Nanobody substitutions against a bacterial metal-sulfur cluster assembly factor

The target is a bacterial metal-sulfur cluster assembly factor, or possibly one domain of it, and the binder is a nanobody.

Target sequence: MTKEKILQSLKKIVDPELGINIVDLGLIYKIDIDQKKKTVKVVMTLTTPFCPFNNYLIEQVKDTLNNFKFGKVNLQLTFDPPWDPEMMNSELKKKIKVNQSKIHESFKKPKRKKR

Starting nanobody: DVQLVESGGGVVQPGGSLRLSCVASGYSIRNLTLGWYRQAPGKEREKVAHITSDGIIDYADSAKGRFTISRDESKNTVYLQMNSLRPEDTAAYYCRAFRLRRLAEYWGQGTLVTVSS

Predicted complex (target, then binder):
Amino acid sequence: MTKEKILQSLKKIVDPELGINIVDLGLIYKIDIDQKKKTVKVVMTLTTPFCPFNNYLIEQVKDTLNNFKFGKVNLQLTFDPPWDPEMMNSELKKKIKVNQSKIHESFKKPKRKKR
Amino acid sequence: DVQLVESGGGVVQPGGSLRLSCVASGYSIRNLTLGWYRQAPGKEREKVAHITSDGIIDYADSAKGRFTISRDESKNTVYLQMNSLRPEDTAAYYCRAFRLRRLAEYWGQGTLVTVSS
């Protein structure tokens, strides 16, 4: 059992509000596999601790890990560090719409003066 | 949509303090992730601090123990209290808001902080 196979299975878990899988969102902080003990530890976060879908996401992760027939599965939820949009994968970050404030008019190149 | 206006920058001696403000309009900050970033001349922009919509705070190592991010929902404003300022804190400071459901980020125009003898 490999970290990559676990990640591919976790990509099937989609945040219901965002329509984006939890791996691309950057919610999986760490995957540690002990091959000798057949154990796995997963450290994950959520975009916010008070989302109504949090229990659903946690249970989906547990169910996915249990399908790998580890002798022990440890799922740790943390908000240290809290989730940050920079944690999203690079393809998803390219889709972020960037807006600059309009209150501070940029100093534009002066228009050519007519004489 | 969301507009951000920073203020409170200026020139201060080493060891001094400044309080930056970022007033948001067009959307309530209670539903935003808000942060302070800075860019020194010739360097990439870096995070200083952020606060989630639920009030969870993270600081860059360079800011920890000296800077405090806070917010006031009634004024729709996020603050950065900067104490024990050093010359290396000299930078343009930017307020950022992130609106997750829109996958959108918003930047203010910045406010300049200069720490000089």

Numbering runs sequentially along each chain, without an antibody scheme. The target site includes loops around Leu18, Thr47 to Phe50 and Phe79 to Asp84, and a strand from Lys97 to Gln100. All structures and binding outcomes here are computer predictions, not measurements. Every substitution is in the nanobody, and each variant is compared with the best design so far, called the reference.

1. Q: What does Asp54Leu + Leu103Tyr + Ala104Leu + Tyr106Leu do to the starting design? A: Predicted affinity is far lower, and the start remains the reference. In CDR2, Asp54 hydrogen-bonds to target Thr48, which a leucine side chain cannot do. In CDR3, Leu103 rests against target Ile20 and Met88, and Tyr106 against target Asn99. The variant cannot be placed reliably, so the cause is unclear.

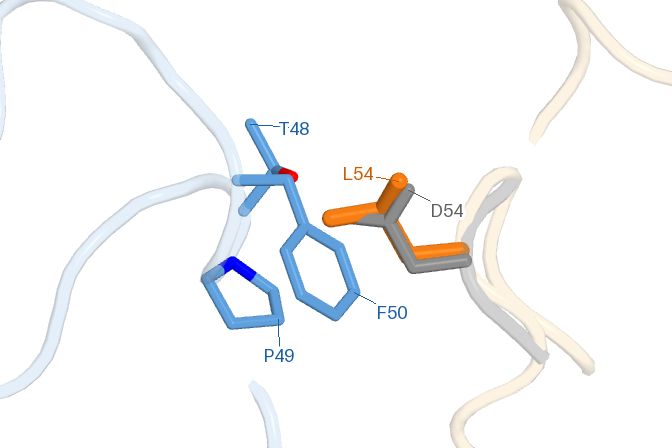
Asp54Leu is overlaid on the reference pose near target Thr48, Pro49 and Phe50, with the old side chain gray, the new one orange and target residues blue. These views use one predicted model apiece and draw its polar contacts as dashes; the description keeps to bonds found in a majority of the models.

2. Q: How does Asp58Glu fare? A: It is predicted to destabilize the complex and is dropped. Asp58, in CDR2, lies against target Pro82. Glutamate keeps the charge but adds a carbon, so length may matter here, though there is no dependable structure to confirm it.

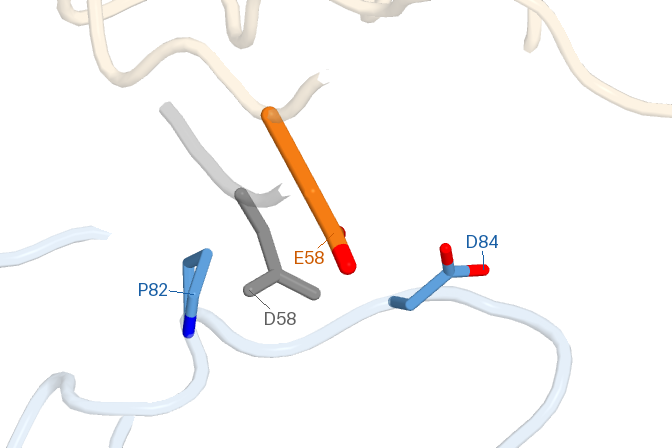
Asp58Glu is shown with target Pro82 and Asp84.

3. Q: What follows from Glu105Ile? A: Predicted affinity is higher, and this becomes the reference. This CDR3 position keeps its backbone hydrogen bonds to target Lys97 and Asn99 and its contact with target Ile96. Isoleucine favors strands and plausibly suits that nonpolar neighbor better than a carboxylate does. The gain comes despite lost contacts, including one with target Val98 and the salt bridge from binder Lys47 to target Asp84.

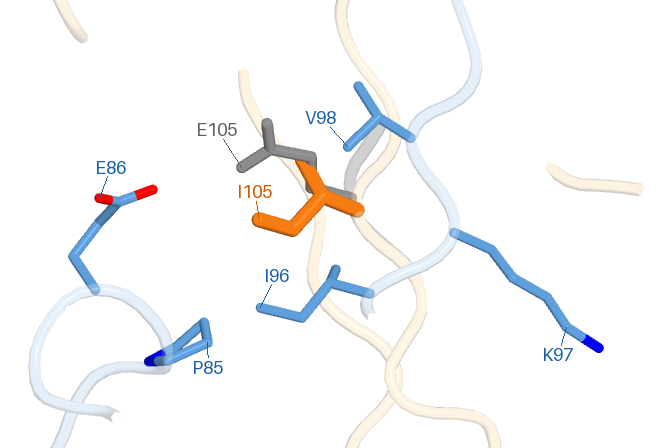
Glu105Ile is shown with target Ile96, Lys97 and Val98.

4. Q: What is the effect of Ala104Val? A: Predicted affinity is about the same, so the reference stands. In CDR3, alanine only grazes the target, whereas valine presses on target Lys97. Binder Asp1 gains a hydrogen bond to target Asn99 while binder Ile105 loses one, so the changes may cancel.

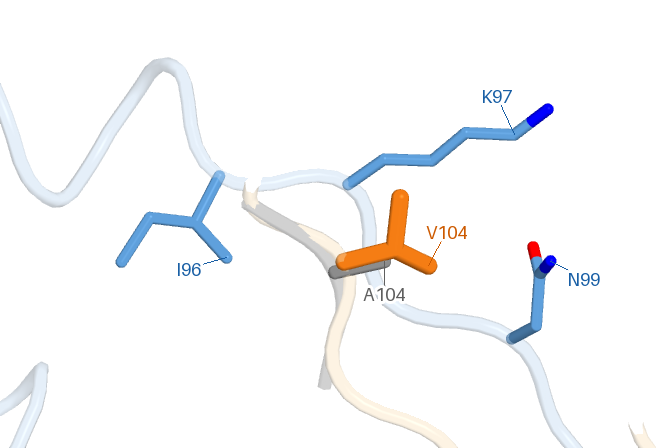
Ala104Val is shown with target Ile96, Lys97 and Asn99.

5. Q: What about Leu100Tyr + Leu103Asn + Ile105Leu + Tyr106Leu? A: This CDR3 set is predicted to destabilize the complex greatly and is discarded. Leu100 nestles against target Leu18, Thr47 and Trp83, where tyrosine may be too large. Leu103 and Ile105 pair with the target strand, and their replacements favor strands less. Both explanations are tentative, as the variant's placement is uncertain.

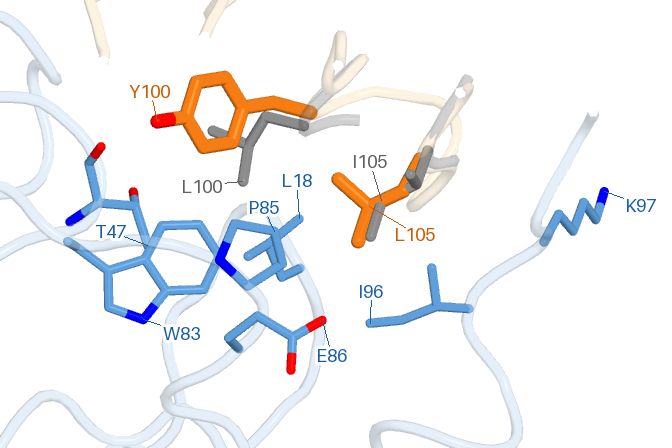
Leu100Tyr + Ile105Leu is overlaid on the reference pose near target Leu18, Thr47, Trp83 and Ile96.

6. Q: How does Ile56Thr + Arg96Leu + Arg102Met + Tyr106Phe compare? A: Its predicted affinity is much lower, leaving the reference unchanged. Ile56 in CDR2 covers target Pro49, Phe79 and Pro82, and Arg96 in CDR3 forms a salt bridge with target Asp84. Losing that charge pair is a plausible cause, but no trustworthy pose emerges and the substitutions are not tested separately.

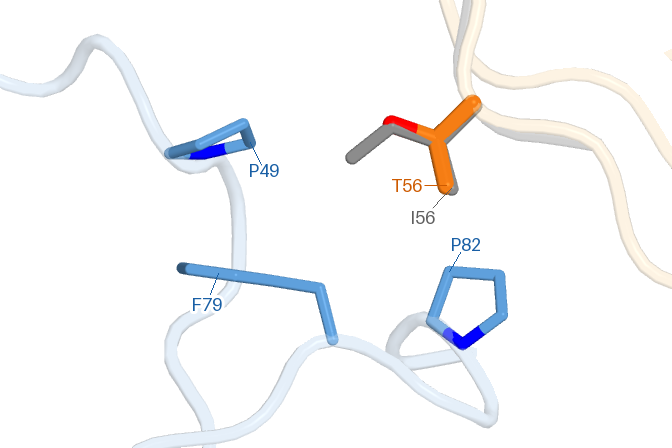
Ile56Thr is overlaid on the reference pose near target Pro49, Phe79 and Pro82.

7. Q: What does Thr33Ile do? A: It is predicted to stabilize the complex and is carried forward. Threonine at this CDR1 position makes no lasting contact, while isoleucine reaches target Trp83. Trading a hydroxyl for more hydrocarbon probably gives the indole ring a better partner.

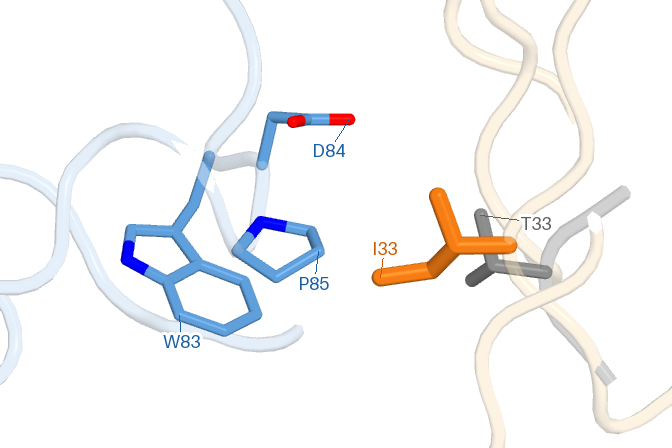
Thr33Ile is shown with target Trp83, Asp84 and Pro85.

8. Q: What happens with Arg101Asp + Leu103Tyr + Ala104Leu? A: Predicted affinity is far lower, and none is kept. Arg101 in CDR3 forms a salt bridge with target Glu17, which aspartate would be expected to repel. The two bulkier residues might also crowd the target strand, though the variant gives no reliable structure to check.

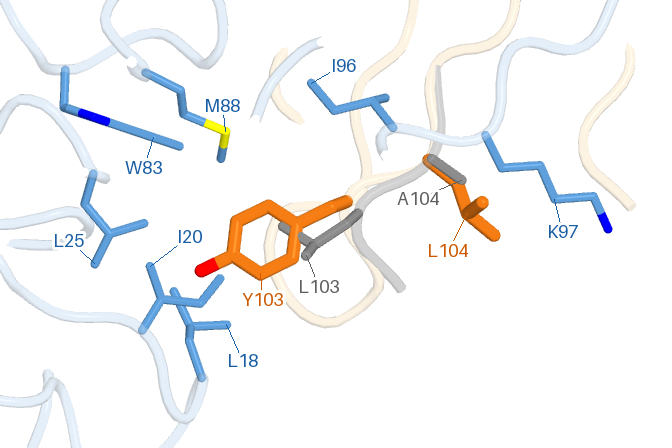
Leu103Tyr + Ala104Leu is overlaid on the reference pose near target Ile20, Met88, Ile96 and Lys97.

9. Q: And Phe98Val + Arg101Ile + Ala104Leu? A: These are predicted to destabilize the complex severely, so the reference holds. Phe98 in CDR3 spans target Trp83, Pro85 and Ile96, a patch valine is probably too small to cover. Isoleucine also cannot pair with the charge of target Glu17. The binding geometry is unresolved, and any of the three could contribute.

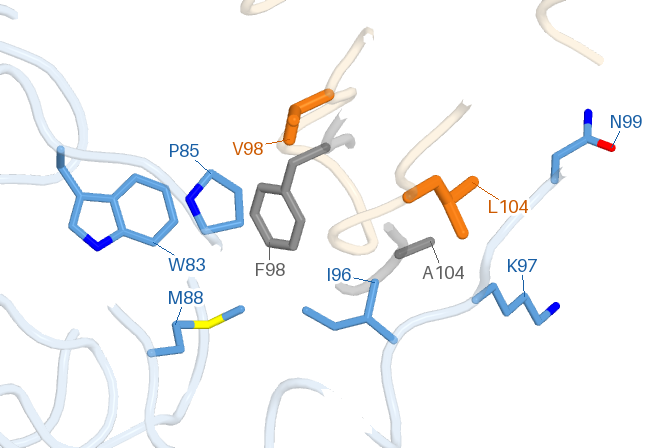
Phe98Val + Ala104Leu is shown with target Trp83, Pro85, Ile96 and Lys97.

10. Q: What comes of Thr52Asn + Ser53Gln + Ile56Asn + Leu103Met? A: Predicted affinity is higher, and all four enter the reference. In CDR2, the longer Gln53 reaches target Thr48, and Asn52 and Asn56 stay on target Pro82, though position 56 leaves target Pro49. Flexible, nonpolar Met103 keeps its backbone pairing and adds contacts with target Met88 and Leu92. Binder His50 gains a hydrogen bond to the target's Pro82 backbone, while binder Asp54 loses its bond to target Thr48. Longer reach may explain the gain, but the credit belongs to the set.

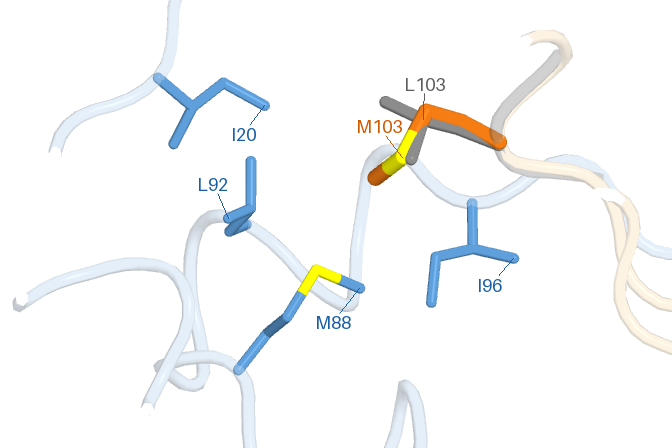
Leu103Met is shown with target Ile20, Met88, Leu92 and Ile96.

11. Q: How does Asn52Asp + Ile57Phe + Asp58His + Arg102Pro fare? A: With far lower predicted affinity, it is set aside. Asn52 touches target Pro82, and Asp58 touches target Pro81 and Pro82, but none of the new residues holds a steady contact. Binder Ile33 also shifts from target Trp83 to Pro85, suggesting a disturbed fit along this loop.

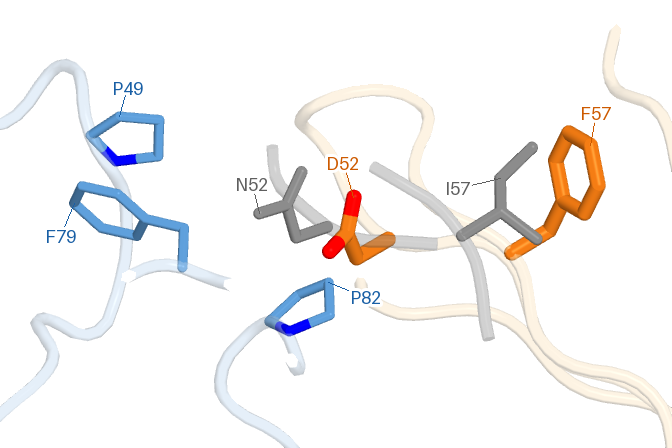
Asn52Asp + Ile57Phe is shown with target Pro49, Phe79 and Pro82.

12. Q: What does Ala104Val do in the current reference? A: Predicted affinity is again essentially unchanged, and alanine stays. Valine adds contact with target Lys97, but binder Ile105 gives up a backbone hydrogen bond to target Asn99, and binder Tyr37 loses touch with target Glu86.

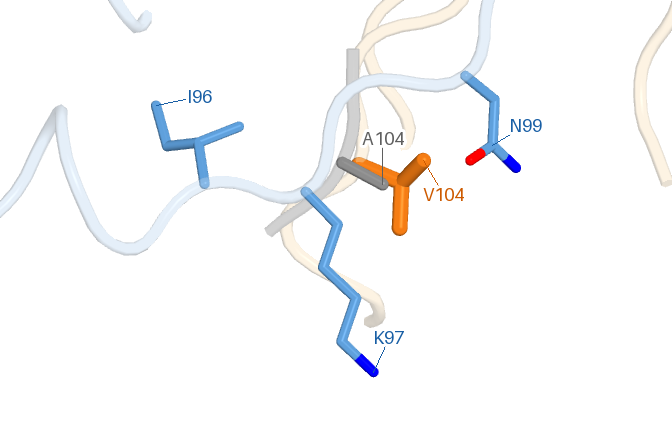
Ala104Val is shown beside target Ile96, Lys97 and Asn99.

13. Q: What is the result of Gln53Leu + Asn56Phe + Arg96Ala? A: The variant is predicted to destabilize the complex greatly and is not kept. Gln53 contacts target Thr48, Asn56 contacts target Phe79 and Pro82, and Arg96 pairs with target Asp84. The new contacts cannot be assigned, but as in variant 6, removing the salt bridge is a reasonable suspect.

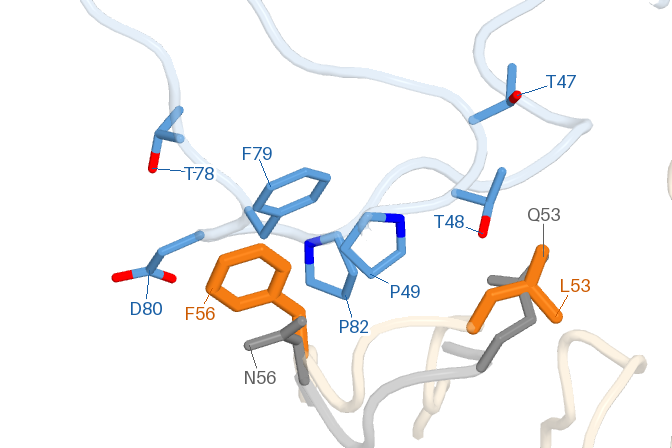
Gln53Leu + Asn56Phe is overlaid on the reference pose near target Thr48, Pro49, Phe79 and Pro82.

14. Q: What about Asp54Gly + Arg102Leu + Ala104Val? A: Together they are predicted to stabilize the complex, giving a new reference. Glycine gives up most of aspartate's contact with target Pro49 and Phe50, and Leu102 in CDR3 loses arginine's faint contact with target Lys97. Val104 meets that lysine, again with the loss of a hydrogen bond from binder Ile105. These contacts do not explain the gain. Since valine alone is neutral, the other substitutions or the combination probably matter.

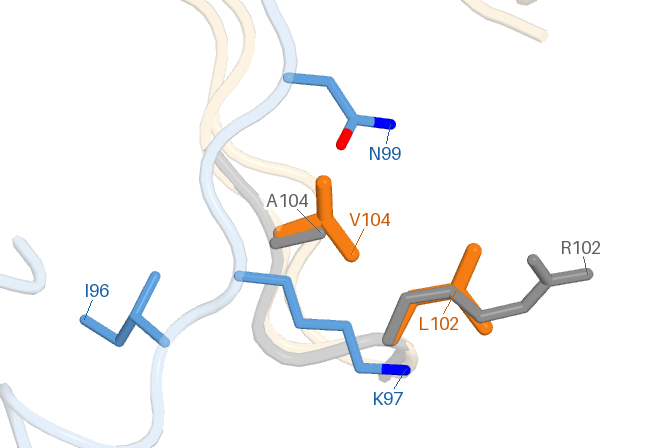
Arg102Leu + Ala104Val is shown with target Ile96, Lys97 and Asn99.

15. Q: How does Ile57Val compare? A: Predicted affinity stays about level, and isoleucine is retained. Either CDR2 residue merely brushes target Pro82, so one carbon fewer probably matters little.

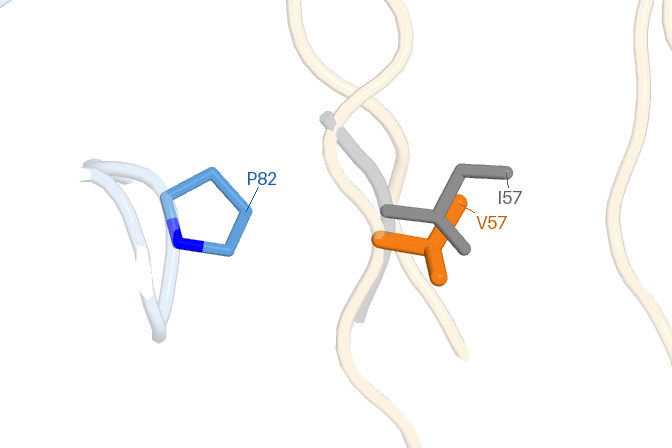
Ile57Val is shown with target Pro82.

16. Q: What happens with Leu100Ile? A: The complex is predicted to be about as stable, so leucine stays. Both isomers contact target Leu18, Thr47 and Trp83, suggesting that this patch accepts either shape. Contact with target Thr48 is lost, while binder Gln109 gains one with target Lys102.

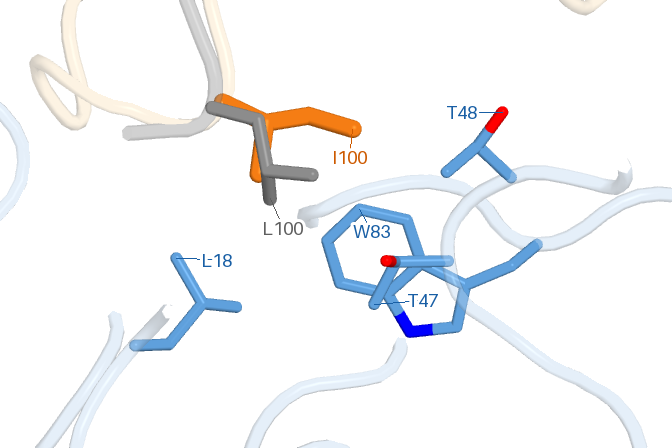
Leu100Ile is shown with target Leu18, Thr47, Thr48 and Trp83.

The best design is variant 14, with far higher predicted affinity than the start and a confidently modelled interface. It carries Thr33Ile + Thr52Asn + Ser53Gln + Asp54Gly + Ile56Asn + Arg102Leu + Leu103Met + Ala104Val + Glu105Ile.

Final nanobody: DVQLVESGGGVVQPGGSLRLSCVASGYSIRNLILGWYRQAPGKEREKVAHINQGGNIDYADSAKGRFTISRDESKNTVYLQMNSLRPEDTAAYYCRAFRLRLMVIYWGQGTLVTVSS

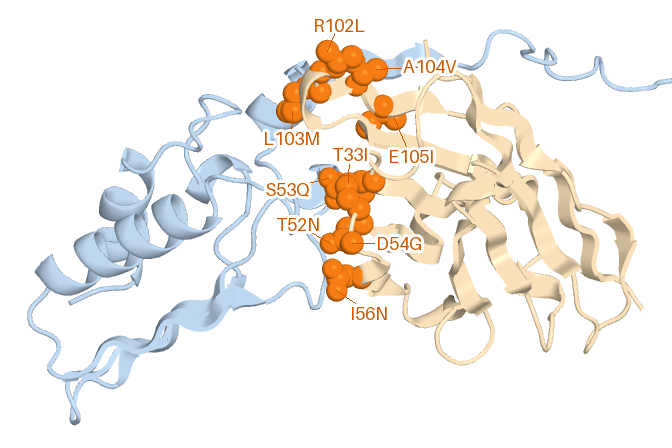
The final complex is shown with the target pale blue, the binder pale orange and side chains that differ from the start as orange spheres.

The predictions favor a binder whose backbone at 103, 105 and 107 pairs with target Lys97, Asn99 and Ser101. Around target Trp83 and Ile96 they favor nonpolar binder side chains: Ile33 and Ile105, each supported by a single substitution, along with Phe98 and leucine or isoleucine at 100. Binder Met103 and the CDR2 amides Asn52, Gln53 and Asn56 are supported only as a group, as are Gly54, Leu102 and Val104.

They also favor keeping binder Arg96 and Arg101 opposite target Asp84 and Glu17, and the short Asp58, rather than glutamate, beside target Pro82. Removing those arginines, shrinking Phe98, replacing Tyr106, or placing tyrosine at 103 or leucine at 104 is best avoided, although that evidence comes only from variants with several substitutions.